Side-chain swaps in a nanobody modelled against a Frankia CopG domain protein

The target was a ribbon-helix-helix CopG domain-containing protein from an unclassified Frankia, represented by this sequence: MPDYTRLTVNINSETAAALKEIAERRGISYTEAVRRAVAILKLVEDETQKGHTIQINEGKRVRDIVLVA

The binder was a nanobody, numbered sequentially here rather than by an antibody scheme, which began as: EVQLQASGGGFVQPGGSLRLSCAASGYTSSIILMGWFRQAPGKEREFVSAINIRGGGRTYYADSVKGRFTISRDNSKNTVYLQMNSLRAEDTATYYCAPHELEGYFLWVDTYDYWGQGTQVTVSS

Structure prediction before any mutation:
């Protein structure tokens, strides 16, 4: 059986609205939306720590993205 | 269309200083952030610093340059400056200025657009 850890946090209204929108669009729970968000954040952190860049490819155009504090 | 000219590069010994300038022909209303990225041969493009040219002038720095580099602006001249102190060999690169964009926690620049030839900074003994 999977183990769970309860996490209670306060988030602002903009973050809550974004979670709701993503959850509704994908048909997933808020818990699953948070799980996916953390997975993406960890990927970005691990790859940038290796010196890699994150890019959005728009066909003829590629943008480099930097996570700022 | 905005035209940008980066200048102020040169040769300097480790621990030395240089000041880069990015003069713009004019800022269009869509330009909010101006800044710098750099690229050394064989390495990926790297964000260096950016400054908000509207409002209060909020600044952003890559961790690798915090405390050593200072970005500033003179909006009367449509110019941004990068004061580079305590220079190290790993700061050797071509430095490019370009508009930057901020969305939430993400700062990005379109590095495939041609923003000029940049200015070379070489740090060696």
């Amino acid at each position: 059986m999977p183990d769970y850890t309860r996490l209670t946090v306060n988030i602002n209204s903009e973050t809550a609205a974004a979670l709701k929108e993503i959850a509704e669009r994908r048909g997933i729970s808020y818990t699953e939306a948070v799980r996916r968000a953390v997975a993406i954040l960890k990927l970005v952190e691990d790859e940038t720590q290796k010196g890699h860049t994150i890019q959005i490819n728009e066909g003829k155009r590629v943008r480099d993205i930097v996570l700022v504090a | 269309e905005v035209q940008l000219q980066a200048s102020g590069g040169g040769f300097v010994q480790p621990g030395g200083s240089l000041r880069l300038s990015c003069a713009a022909s004019g800022y269009t209303s869509s330009i909010i952030l101006m800044g710098w990225f750099r690229q050394a041969p064989g390495k990926e493009r790297e964000f260096v610093s950016a400054i908000n040219i509207r409002g209060g002038g909020r600044t952003y720095y890559a961790d690798s340059v915090k405390g050593r580099f200072t970005i500033s602006r003179d909006n009367s001249k449509n110019t941004v400056y990068l004061q580079m102190n305590s220079l190290r060999a790993e700061d050797t690169a071509t430095y490019y200025c370009a508009p930057h964009e901020l969305e939430g926690y993400f700062l990005w620049v379109d590095t495939y657009d041609y923003w000029g030839q940049g200015t070379q900074v070489t740090v060696s003994s």

The site examined comprised a helical patch at target Glu14, Thr15 and Ala18, together with strands and loops between Gly51 and Ala69. All structures were computed, so every binding effect should be read as a prediction, not a measurement. Each mutant was compared with the incumbent, the best design up to that point. Initially this was the starting nanobody, which could not be placed reliably on the target.

(1) The first mutant combined F106T, L107F and Y112H in CDR3, where the original residues had no established contacts. According to the calculations, these swaps appeared to compromise binding. The placement remained uncertain, leaving no structural explanation.

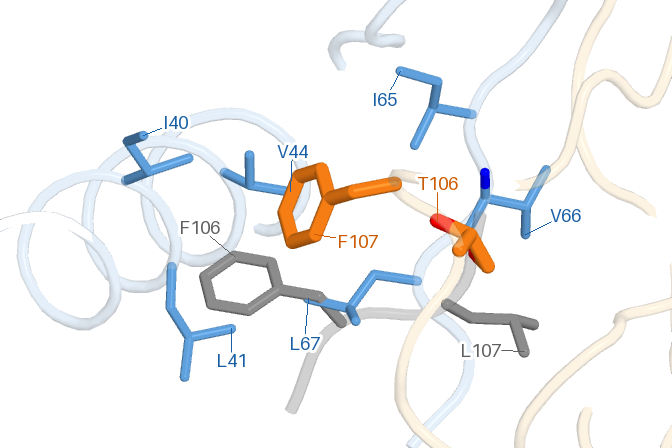
F106T and L107F near target Ile65, Val66 and Leu67, with the old binder overlaid on the new pose; old side chains are gray, new ones orange and target residues blue. Each close-up shows one of several predicted models, with close polar atoms joined by dashes; the text follows the consensus of the predictions, so the two can differ.

(2) W108F made a CDR3 aromatic residue smaller, again at a position without known partners. The mutant was predicted to be probably indistinguishable from the incumbent. It also lacked a dependable pose and was not retained.

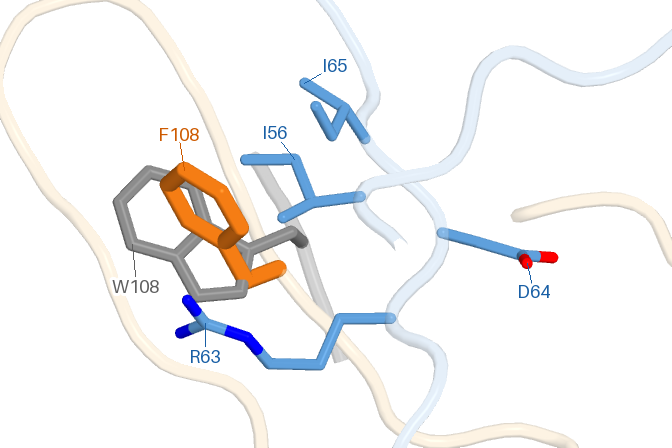
W108F with target Ile56, Arg63 and Ile65.

(3) F106Q, V109D and D113N were made together, at CDR3 positions whose contacts were likewise unresolved. They were expected to leave the nanobody less able to bind. Replacing hydrophobic side chains with polar ones may have mattered, but no credible pose emerged to support this.

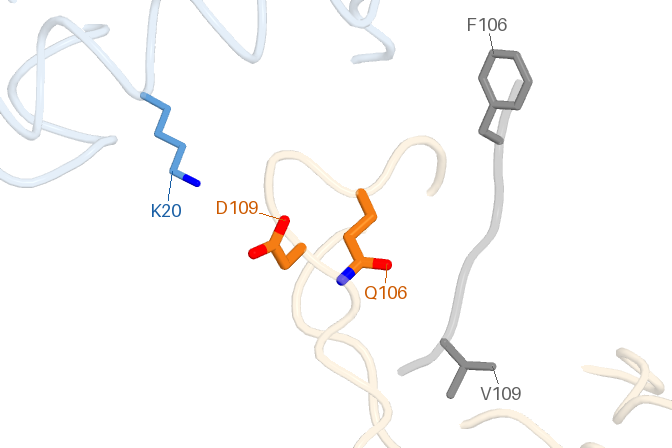
F106Q and V109D with target Lys20, the old binder overlaid on the new pose.

(4) W108I and V109R removed a ring and added a positive charge in the same unplaced loop. The pair pushed predicted binding downward. With the complex still undefined, the cause was unknown.

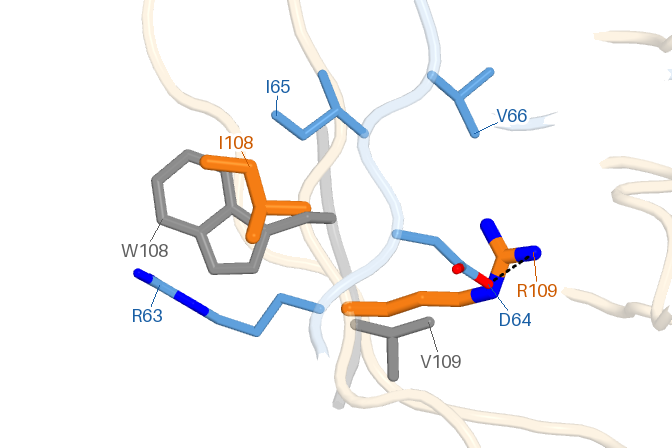
W108I and V109R beside target Arg63 to Val66.

(5) I53L in CDR2 accompanied E103R and V109Y in CDR3; none of the old residues had an assignable partner. In the modelling, the combination appeared to boost binding, and it became the incumbent. A defined pose emerged, in which binder Tyr109 lay against target Asp64 and hydrogen-bonded to it, both backbone to backbone and through a further bond. Leu53 made no persistent contact, while Arg103 sat near the like charge of target Arg63. Tyr109 may have anchored the loop along the target strand, although its contribution was not isolated.

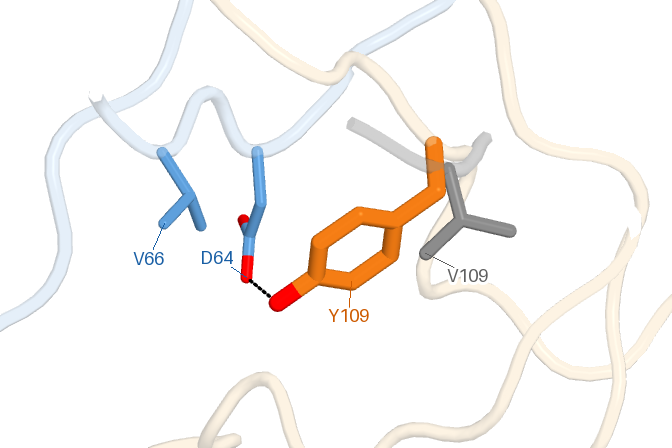
V109Y with target Asp64 and Val66.

(6) Y105W enlarged a residue that had formed a backbone hydrogen bond with target Val68. The model indicated probably tighter binding than the incumbent's, and the swap was carried forward. Trp105 preserved that bond and also rested on target Glu14 and Ala18. Its larger ring plausibly reached helical surface that tyrosine had left uncovered.

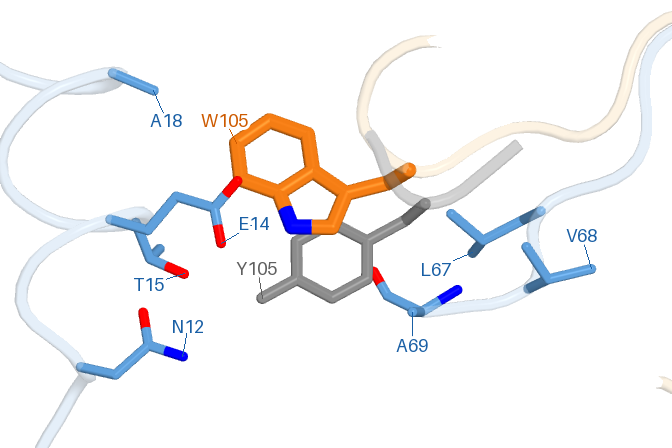
Y105W with target Glu14, Thr15, Ala18 and Val68.

(7) W105K replaced that helix-contacting ring, while Y112M changed a residue that only grazed target Val62. The mutant was predicted to be less able to bind. Lys105 kept the backbone bond but lost the helix contacts, Met112 remained marginal, and binder Asp110 no longer lay against target Arg63. A flexible lysine was probably a poor substitute for a broad ring, even near acidic Glu14.

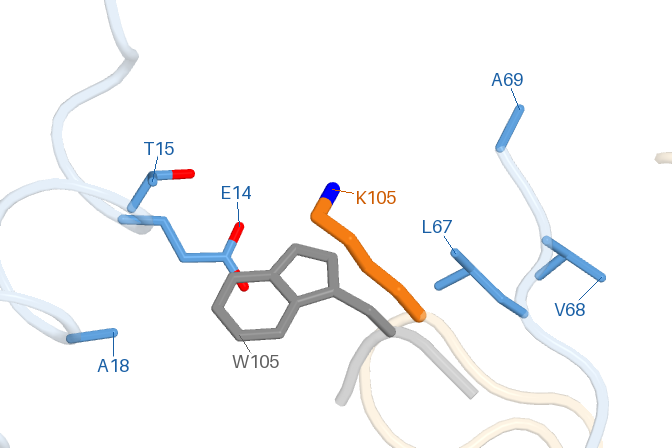
W105K with target Glu14, Ala18 and Val68.

(8) W105K was next combined with F106R and W108F. Besides the helix contacts of Trp105, this concerned Phe106, which had covered target Ile65, Val66 and Leu67, and Trp108, which had met Ile56, Arg63 and Ile65. Computed binding fell steeply, and the pose became unreliable. Placing charges against largely nonpolar surfaces was a likely cause, though the swaps could not be separated.

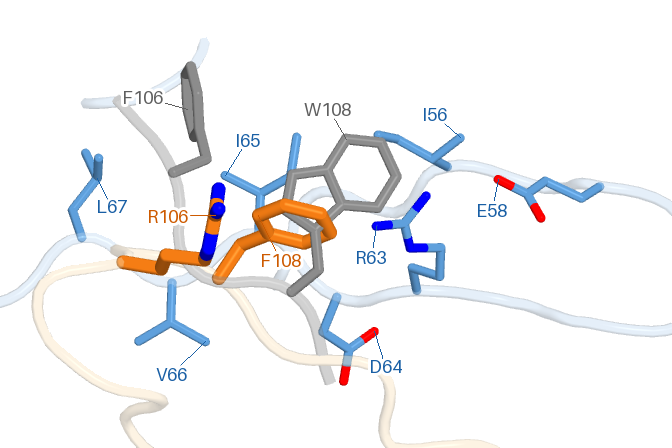
F106R and W108F with target Ile56, Arg63, Ile65 and Leu67.

(9) L107V shortened a residue that had shared backbone hydrogen bonding with target Val66 and leaned on Val68. By the calculations, this single swap appeared to compromise binding severely. No trustworthy pose remained. Valine generally suits strands, so the loss of leucine's reach toward Val68 was a plausible explanation.

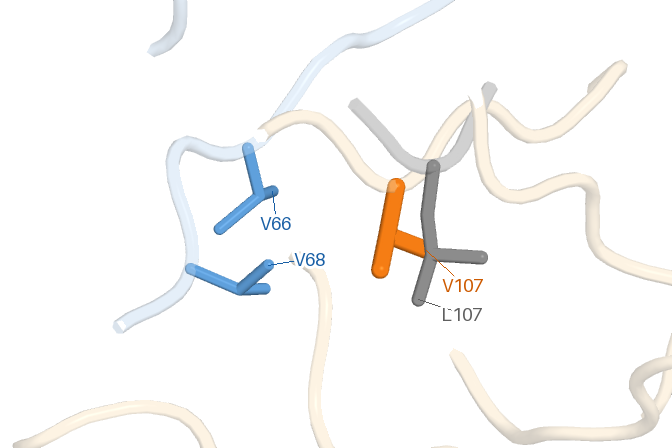
L107V with target Val66 and Val68.

(10) W105D, L107G and Y109V altered the residues whose backbones had paired with target Val68, Val66 and Asp64, respectively. The mutant was modelled as probably far looser than the incumbent and could not be positioned with confidence. Backbone bonding remained chemically possible, but the supporting side-chain packing was presumably lost, and glycine may have loosened the loop.

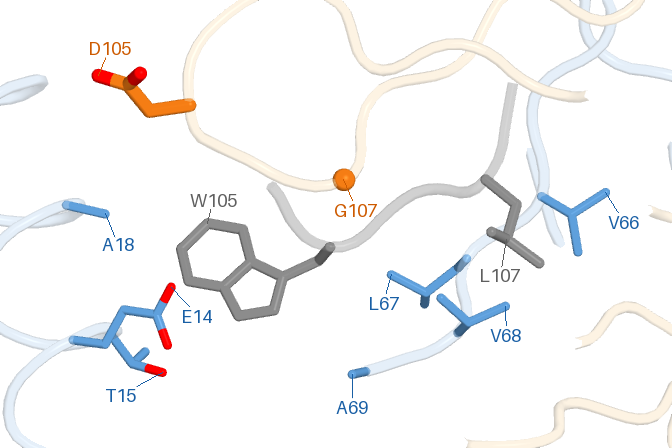
W105D and L107G laid onto the earlier pose, with target Glu14, Ala18, Val66 and Val68.

(11) R58Y in CDR2 was joined by D110Y and Y112K. Binder Arg58 and Tyr112 had only brushed target Ala69 and Val62, whereas Asp110 had formed a salt bridge with Arg61 and lain against Arg63. The nanobody was expected to be much less able to bind, and its placement became uncertain. Removing an acid and adding a lysine beside these arginines may have been unfavorable.

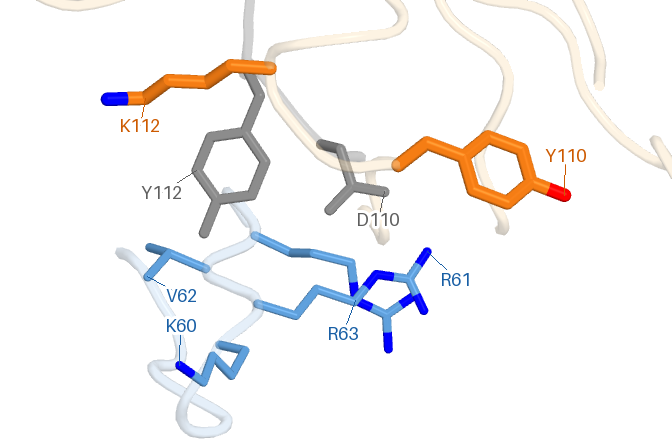
D110Y and Y112K laid onto the earlier pose, with target Lys60 to Arg63.

(12) L33I changed a CDR1 residue with no lasting target contact, while F106W and W108F exchanged the ring sizes facing target Ile65 to Leu67 and Ile56, Arg63 and Ile65, respectively. Together they moved predicted binding upward, giving a new incumbent. Both rings kept their partners, and Ile33 stayed uninvolved. The new sizes may have fitted better, but the contacts did not explain the gain.

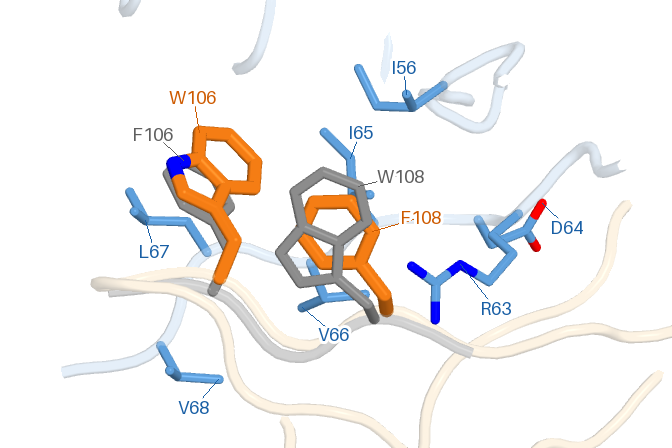
F106W and W108F with target Ile56, Arg63, Ile65 and Leu67.

(13) F108H, Y109F and Y112D changed residues that had rested, in turn, on the target's Ile56, Arg63 and Ile65 patch, on Asp64 and on Val62. The modelling suggested that they compromised binding. His108 hydrogen-bonded to Arg63 but left Ile56, Phe109 kept the Asp64 contacts, and Asp112 disengaged. Binder Trp105 and Trp106 gained contact with target Thr15 and Val44, yet salt bridges from binder Glu101 to Arg63 and from Arg103 to Glu58 disappeared. Those losses and the more polar ring may have outweighed the additions.

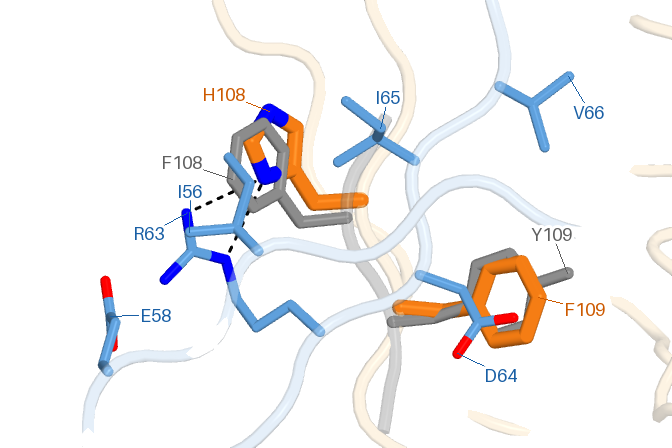
F108H and Y109F with target Ile56, Glu58, Arg63 and Asp64.

(14) W105F and W106Y shrank the rings on the target helix and on Ile65 to Leu67, and Y112M replaced the residue touching Val62. Predicted binding was probably far looser than the incumbent's, with no secure pose. Aromatic character alone seemed insufficient, in keeping with the earlier advantage of tryptophan over tyrosine at 105.

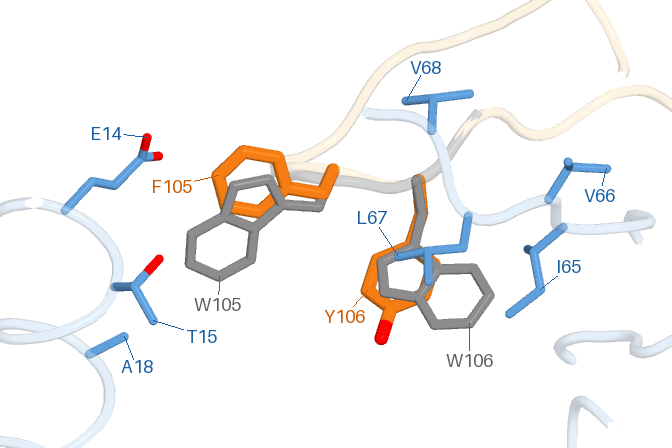
W105F and W106Y laid onto the earlier pose, with target Glu14, Ala18, Ile65 and Leu67.

(15) Y112I alone replaced the ring lying on target Val62. The nanobody was expected to be about as able to bind as before, and the incumbent stood. Ile112 made no sustained contact, while binder framework Glu44 met target Thr53. The Val62 contact therefore seemed dispensable.

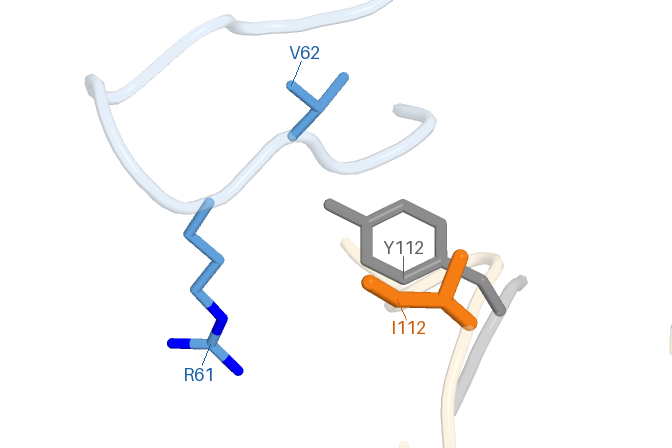
Y112I with target Arg61 and Val62.

(16) W105D, W106S and L107G replaced consecutive residues that had covered the target helix and Ile65 to Val68. They drove computed binding sharply downward, and no convincing pose survived. Small or polar residues presumably could not cover this mostly hydrophobic surface.

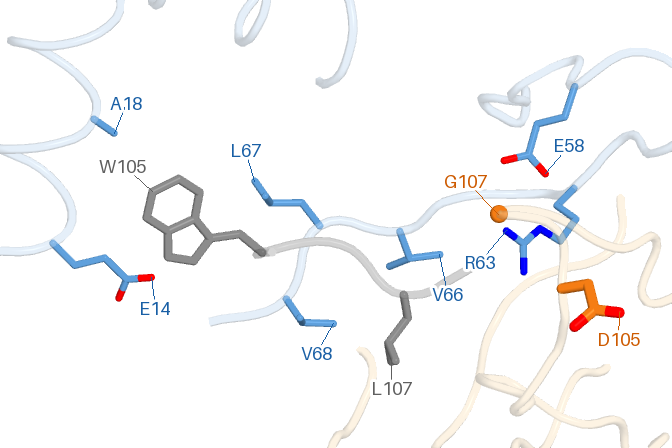
W105D and L107G laid onto the earlier pose, with target Glu14, Ala18, Val66 and Val68.

(17) H100A changed a CDR3 residue without a stable target partner, and Y112D again replaced the ring on Val62. According to the calculations, the pair appeared to boost binding, and it was adopted. Ala100 made no steady contact and Asp112 merely skimmed Val62. Binder Glu44 gained contact with target Thr53 and Leu107 with Val66, although a salt bridge from binder Arg45 to Asp64 was lost. The acid may have suited the nearby arginines, or alanine may have eased the loop's conformation; neither swap was tested alone.

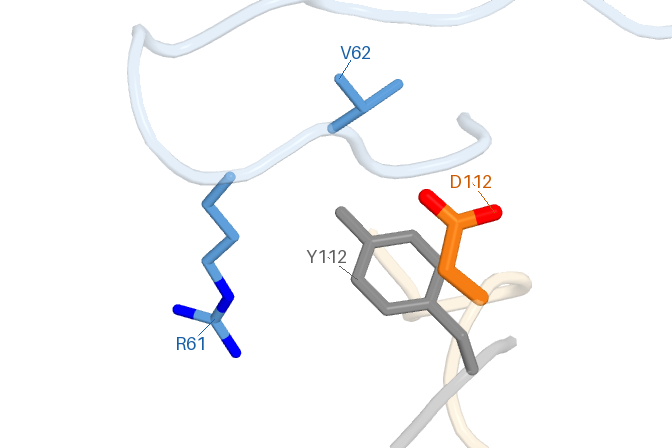
Y112D with target Arg61 and Val62.

This mutant was the best overall, with a confidently modelled interface and far better predicted binding than the start. It carried L33I, I53L, H100A, E103R, Y105W, F106W, W108F, V109Y and Y112D: EVQLQASGGGFVQPGGSLRLSCAASGYTSSIIIMGWFRQAPGKEREFVSAINLRGGGRTYYADSVKGRFTISRDNSKNTVYLQMNSLRAEDTATYYCAPAELRGWWLFYDTDDYWGQGTQVTVSS

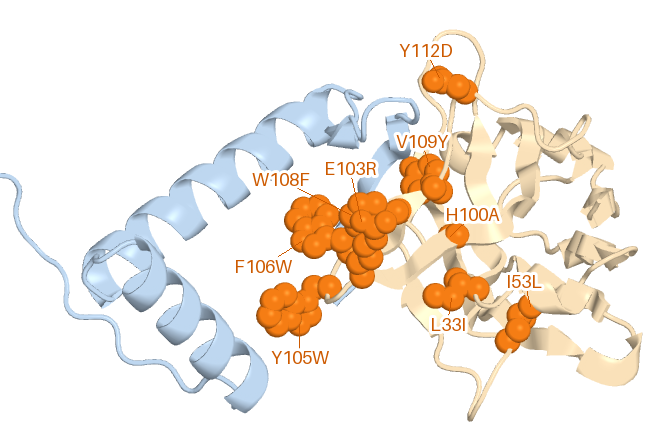
The whole final complex, with the target pale blue, the binder pale orange and side chains differing from the start as orange spheres.

For this target, the predictions favored a CDR3 running alongside the C-terminal strand, with binder positions 105, 107 and 109 hydrogen-bonded through their backbones to target Val68, Val66 and Asp64. The clearest side-chain preferences were tryptophan at 105, reaching the helix, and leucine at 107, covering Val66 and Val68. The best design also placed tryptophan at 106 over Ile65 to Leu67, phenylalanine at 108 by Ile56 and Ile65, and tyrosine at 109 on Asp64. Framework Phe47 and Tyr60 added cover on Val68. Complementary charges bordered this core, pairing binder Glu101, Asp110 and Arg103 with target Arg63, Arg61 and Glu58, respectively, while position 112 needed no ring.

The predictions disfavored shortening Leu107 and, on the evidence of combined swaps, placing small, polar or charged residues at 105 to 108 or removing the acid at 110.